The Tol-pal system-associated acyl-CoA thioesterase from Pseudomonadota posed a problem of mixed chemistry: an exposed strand edge, offering backbone hydrogen bonds, lay among nonpolar, polar and charged side chains. A binder had to cover that surface without stranding polar groups away from water. All structures here came from models, and all binding effects were predicted from them, not measured.

Target sequence: MFSHPVRVYWEDTDAGGVVYHAQYVAFLERARTEWMRAHGHGQERLRSEHDLVFAVRAMAVDFLRPARLDDALQVSAGLAQCRRASLVFAQEVRRDGELLLTAQVRVAALEAGSFRPRPIPGPLYGLLKALELAPEADTTGA

Starting minibinder, 78 residues: RPSLAEFYEKYGGELELDFDFEYYYYKADDGNDDDDGVIVVADVKISDPNGDNPLYYHITKFIPKKDDFSSLFEVLSN

Predicted complex (target, then binder):
């Protein structure tokens, strides 16, 4: 699973050194951005080559345990679903293997100049579809 | 309404968040593309892990073309 390292700084925390919940959303977004970059599709490249931006359409986040000042976090990103006009990311935040947070994030493909929905361009769709994680097989043969 | 920190302390540090967003391009009629932007309509539900005691937010926000969307998550800082 792709993972992006994050160090928690003072700016990420409240007075007690506990990370603001909003900051996890930013950490998740950075991990998705770096996942796309690692697969050859930085945000500027998507915009300039495809007139394309991905914007969050829906997000479900389960906060399980807090992160604190100076924690070293690993923020994962995996492509759980690739559709013609949207992607779903499955993401986790861990500290030394301990699960702190899980998320499911749906992003929609939009025209960068108008923010109207659009399909993912065919060549990009083919690359992204190949990165889609397989669902866990049902051993009963259903 | 309770802040997210108050909610977090009340429920032992576990929360469930659900967001839904809609985006509408705003074309300024003043001839200056720098005044364009995106109107974002967000529905946010915050609850404990059992789905009890939900808090609901409906947010409408204009985001200038040059800015990022981080302001949409300010509800998580209150």
């Amino acid at each position: 699973m792709f993972s992006h390292p994050v160090r928690v700084y003072w700016e990420d925390t409240d007075a007690g050194g506990v990370v603001y919940h909003a900051q996890y959303v930013a950490f998740l977004e950075r991990a998705r951005t770096e996942w796309m970059r690692a697969h050859g599709h930085g945000q500027e490249r998507l915009r300039s080559e495809h007139d394309l931006v991905f914007a969050v359409r829906a997000m479900a986040v389960d906060f399980l345990r807090p992160a604190r000042l100076d924690d070293a976090l690993q923020v994962s990103a995996g492509l759980a679903q690739c559709r013609r006009a949207s992607l779903v990311f499955a993401q986790e935040v861990r500290r030394d293997g301990e699960l702190l947070l899980t998320a499911q994030v749906r992003v929609a493909a939009l025209e960068a100049g108008s923010f109207r929905p659009r399909p993912i361009p065919g060549p990009l769709y083919g690359l992204l579809k190949a990165l889609e994680l397989a669902p866990e097989a049902d051993t009963t043969g259903a | 309404r309770p802040s997210l920190a108050e909610f977090y302390e009340k429920y032992g540090g576990e929360l469930e968040l659900d967001f839904d967003f809609e985006y509408y391009y705003y074309k300024a009629d003043d001839g200056n593309d720098d005044d364009d932007g995106v109107i974002v309509v967000a529905d946010v539900k915050i609850s404990d892990p059992n789905g009890d005691n939900p808090l609901y937010y409906h947010i409408t926000k204009f985001i200038p073309k040059k800015d990022d969307f981080s302001s949409l998550f300010e509800v998580l800082s209150n």

The binder's first strand paired with the target strand from R57 to F63, with further contacts from its helices, loops and second strand. Each substitution was made in the binder, on the best design so far.

## Round 1: L4T

L4, in the binder's first helix, rested against target H21. Here L4T lowered predicted binding, and leucine stayed. The variant could not be placed confidently; the smaller, more polar threonine may have supplied too little nonpolar contact in this design.

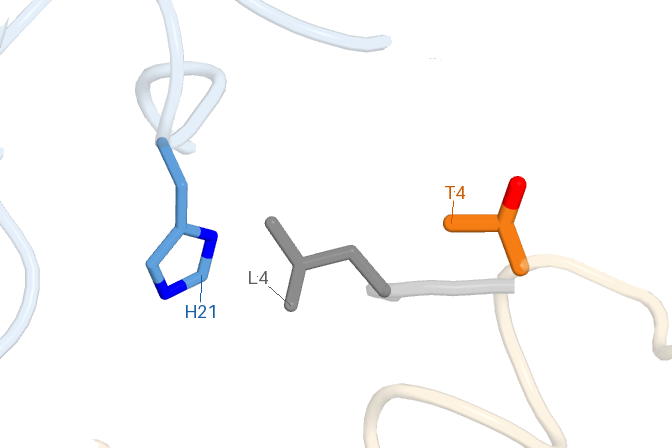
L4T overlaid on the earlier pose near target H21, with the old side chain gray, the new one orange and target residues blue. Dashes in these pictures mark polar contacts in a single prediction; the discussion ignores those that don't recur across predictions.

## Round 2: Y23K

Binder Y23, on the first strand, lay against target A55, V56 and F115 and hydrogen-bonded to the V56 backbone. Benchmarked against the best design so far, Y23K ranked far lower for predicted binding and was dropped. No reliable pose emerged. A flexible, charged lysine probably could not replace a ring in this nonpolar patch.

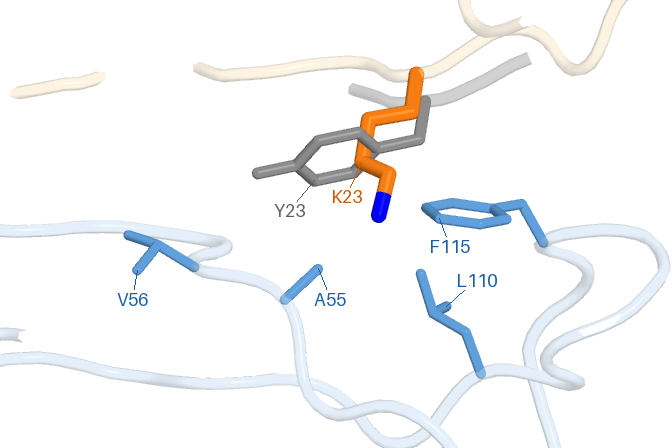
Y23K overlaid on the earlier pose, with target A55, V56, L110 and F115.

## Round 3: L17I

Binder L17 paired its backbone with target V61 and touched F63. Against the best design so far, L17I likely won on modelled binding and was carried forward. Isoleucine kept those contacts and reached target H21, although binder F21 lost its packing against target R57. Side chains branched at the beta carbon favor strands, which may have helped alongside the added contact.

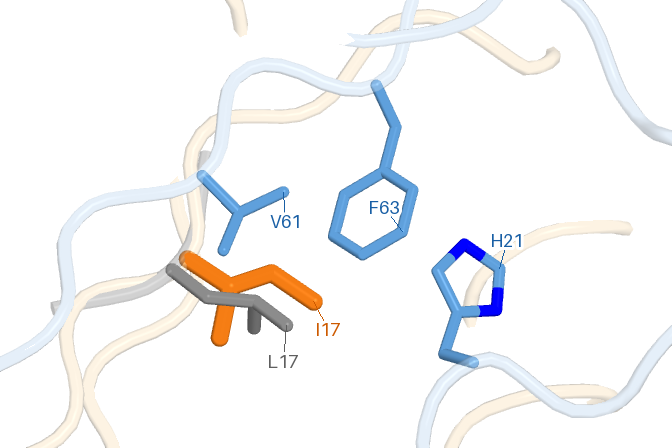
L17I with target H21, V61 and F63.

## Round 4: Y8F

Y8, in the binder's first helix, had contacted target H21 and P66 in the starting design. Here Y8F sharply lowered predicted binding and was discarded. Its placement was uncertain, but phenylalanine lacks only the hydroxyl, suggesting that this group mattered.

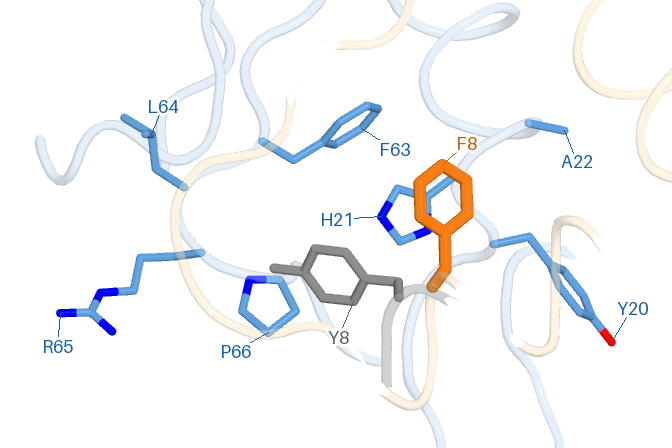
Y8F overlaid on the earlier pose, with target residues including H21, F63, R65 and P66.

## Round 5: G13E

Binder G13, in the loop before the first strand, only grazed target F63 and L64. The G13E variant ranked about level with the best design so far for predicted binding, so glycine stayed. Glutamate formed a salt bridge with target R65, perhaps worth little because water competes well for exposed charges.

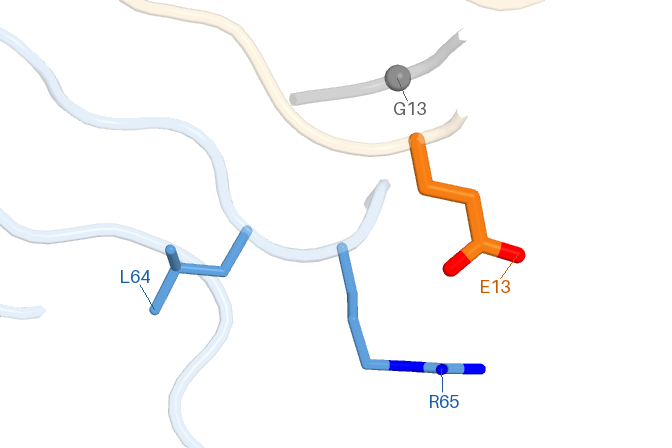
G13E with target L64 and R65.

## Round 6: G31D

Binder G31 sat in a loop with no lasting target contact. G31D likely lost on computed binding and was set aside. Aspartate did not engage the target either. Contacts shifted elsewhere, with binder I17 leaving target H21 and binder L4 meeting it, but they did not explain the loss.

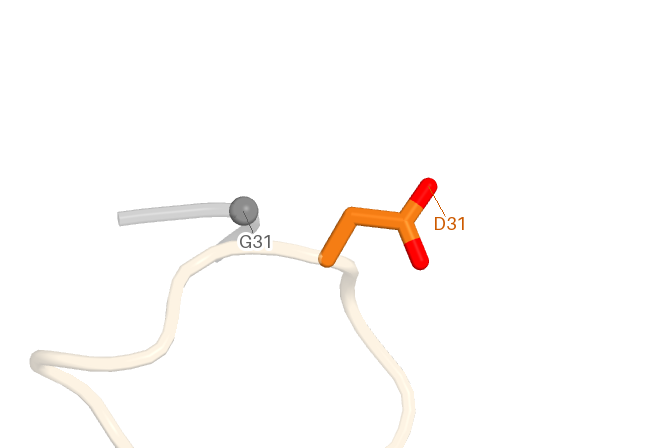
G31D, with no target residue near enough to draw.

## Round 7: F73D

F73, in the binder's second helix, leaned on target helix residues A22, Q23 and A26. Here F73D cut predicted binding steeply, and phenylalanine remained. The variant had no trustworthy pose. Pressing a carboxylate against this largely nonpolar surface would probably strip away its water without compensation.

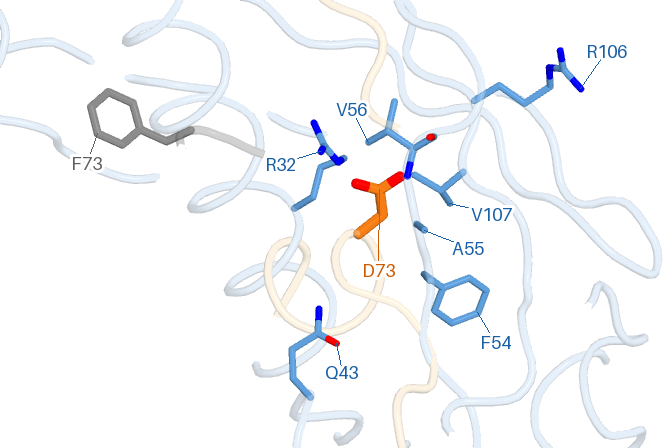
F73D overlaid on the earlier pose, with target residues including R32, Q43, F54 and V56.

## Round 8: L15F

Binder L15, early in the first strand, touched target H21 and paired with the F63 backbone. Benchmarked against the best design so far, L15F ranked higher for predicted binding and was kept alongside L17I.

Phenylalanine preserved the backbone bond and added packing against target F63. Binder Y8 moved from target H21 to F63, binder I17 left H21, and binder L4 gained target H21 and Y24. The larger ring plausibly organized a closer aromatic cluster around F63.

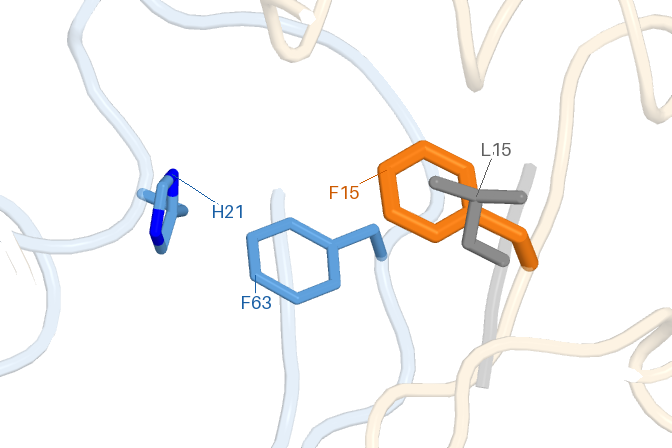
L15F with target H21 and F63.

## Round 9: Y8N

Binder Y8 now lay against target F63, R65 and P66 and hydrogen-bonded to the R65 backbone. Against the best design so far, Y8N likely lost heavily on modelled binding, so tyrosine stayed. No dependable pose was found. Asparagine can form hydrogen bonds, but presumably lacked the ring's reach and surface.

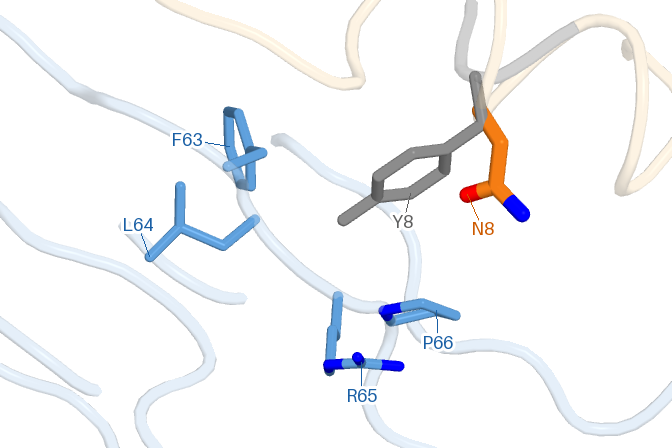
Y8N with target F63, L64, R65 and P66.

## Round 10: F73A

Binder F73 now contacted target A22 and Q23. Here F73A kept predicted binding roughly steady and was not adopted. Alanine sat against target A22 and A26. Since the ring proved dispensable, the loss in round 7 more likely reflected aspartate's charge or its poor fit in a helix.

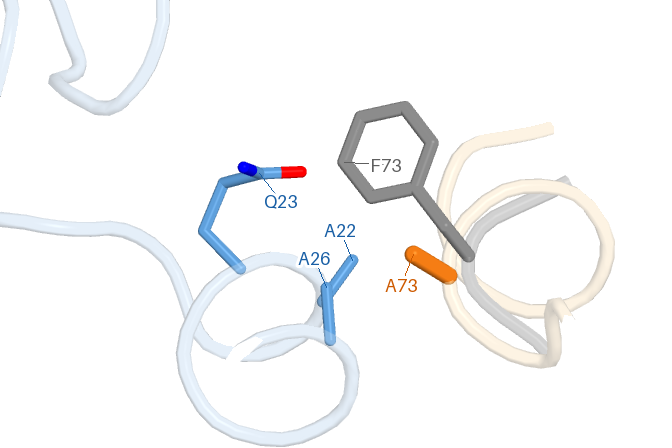
F73A with target A22, Q23 and A26.

## Round 11: Y8F

Y8F came up again, with binder Y8 now touching target F63, R65 and P66 and bonded to the R65 backbone. The variant ranked below the best design so far for predicted binding and was dropped. The ring lay instead against target H21 and A22, without that hydrogen bond. The hydroxyl therefore seemed to hold the ring at the target loop.

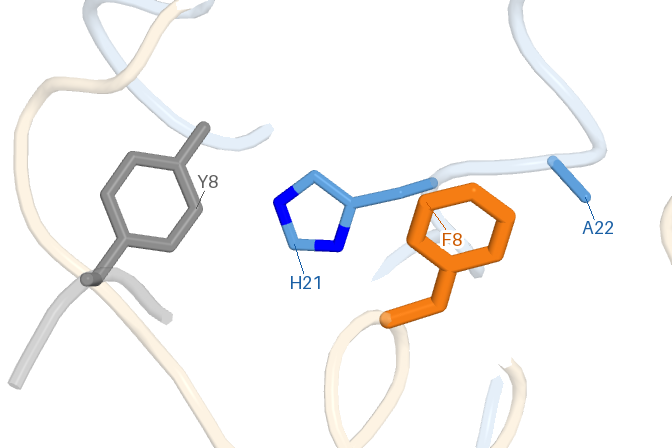
Y8F with target H21 and A22, the earlier binder overlaid on the new pose.

## Round 12: F15I

Binder F15 met target F63 through both backbone pairing and packing. F15I likely lost on computed binding, and phenylalanine was retained. Isoleucine kept these contacts and added target H21, but binder L4 lost target Y24, and binder L76 lost target H21 and A22. As leucine had also ranked below phenylalanine, aromatic shape probably mattered here.

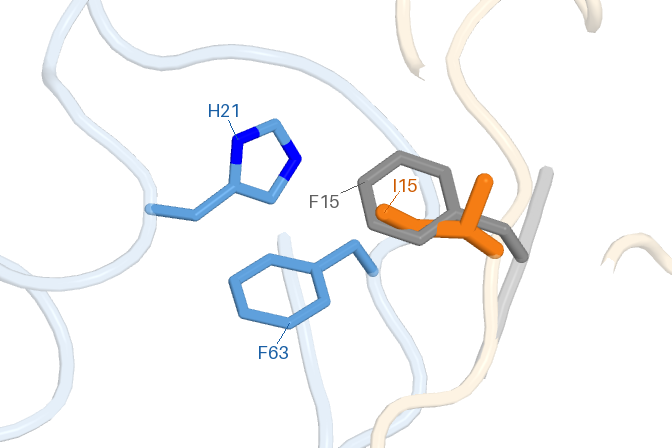
F15I with target H21 and F63.

## Round 13: G13I

Binder G13 still only brushed target F63 and L64. Here G13I greatly lowered predicted binding and was discarded. Isoleucine scarcely reached target L64, while binder F73 shifted along the target helix and binder L72 lost target V56. Because glutamate had been tolerated, the trouble may have been beta branching restricting the loop, rather than the absence of glycine.

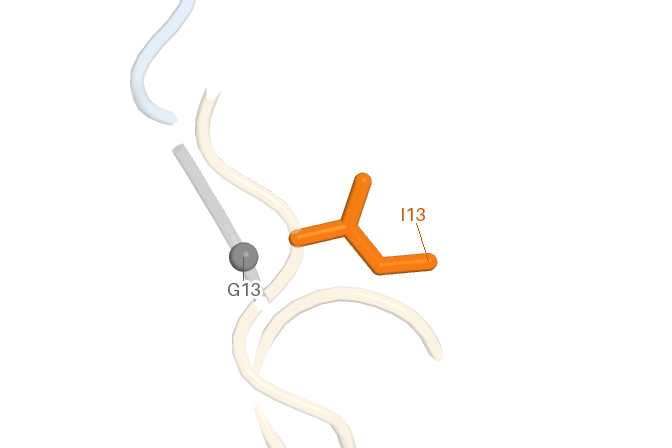
G13I, with no target residue within drawing range.

## Round 14: E16W

Binder E16, on the first strand, placed its negative charge near target D62. Benchmarked against the best design so far, E16W ranked about equally for predicted binding, and glutamate stayed. Tryptophan touched and hydrogen-bonded to D62, but binder E14 now approached that aspartate, so the repulsion may simply have moved.

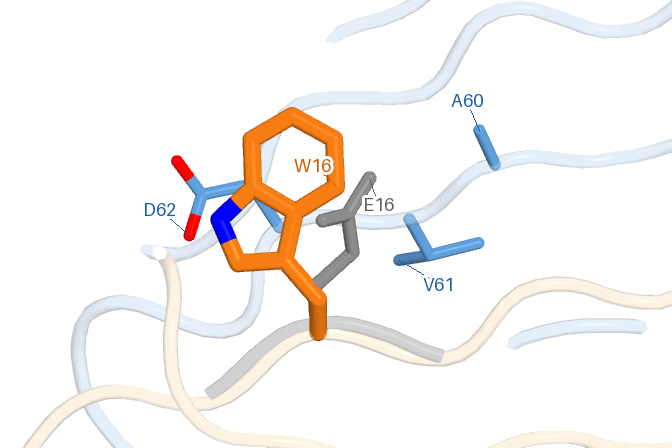
E16W with target A60, V61 and D62.

## Round 15: S70H

Binder S70, in a loop, lay at the fringe of target E29 and Q43. S70H likely tied on modelled binding and was not carried forward. Histidine reached target V53, a contact apparently too peripheral to matter.

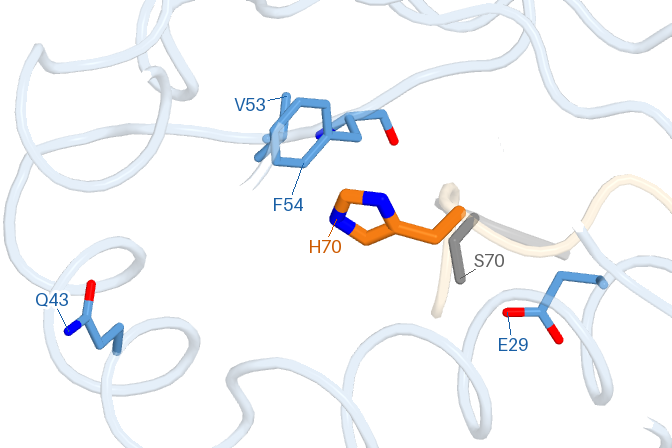
S70H with target E29, Q43, V53 and F54.

## Round 16: L4T

Binder L4 now touched target Y20, H21, Y24 and F63. Here L4T raised predicted binding and was kept. Threonine hydrogen-bonded with target D14 and H21 and nestled against V18, Y20 and H21. Binder A5 gained target G16, while binder F7 and I17 gained H21.

The same substitution had lost in round 1, before L17I and L15F. Those changes probably positioned the helix so that threonine could find polar partners, though neither was tested separately with it.

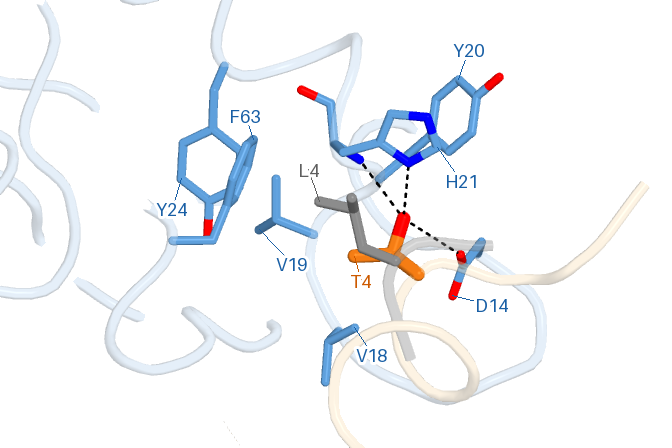
L4T with target residues including D14, V18, Y20 and H21.

## What the predictions favor

The best design overall carried L4T, L15F and L17I. It ranked far above the start for predicted binding, with a confidently modelled interface.

Final sequence: RPSTAEFYEKYGGEFEIDFDFEYYYYKADDGNDDDDGVIVVADVKISDPNGDNPLYYHITKFIPKKDDFSSLFEVLSN

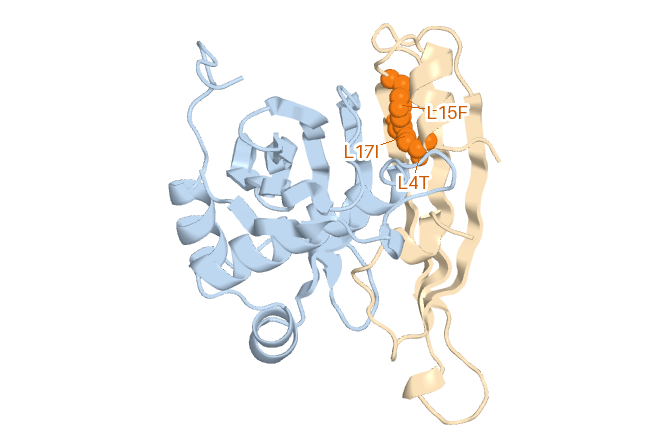
The final complex, with the target pale blue, the binder pale orange and the side chains changed by L4T, L15F and L17I as orange spheres.

The predictions favor a binder strand whose positions 15, 17, 19 and 21 pair with the backbones of target F63, V61, M59 and R57. Its side chains cover the adjoining nonpolar surface, with phenylalanine preferred at 15 and isoleucine over leucine at 17; the phenylalanines at 19 and 21 were never varied. Tyrosines are favored at binder positions 8 and 23, each combining ring packing with a hydrogen bond to the target backbone. Threonine at binder position 4 suits target D14 and H21, but was favored only with F15 and I17 present.

Binder position 73 accepts a small or large nonpolar residue, and added contacts at 13, 16 and 70 brought no clear predicted gain. The changes to avoid in the binder are losing the hydroxyl or ring at 8, losing the ring at 15, and placing isoleucine at 13, lysine at 23, or aspartate at 31 or 73.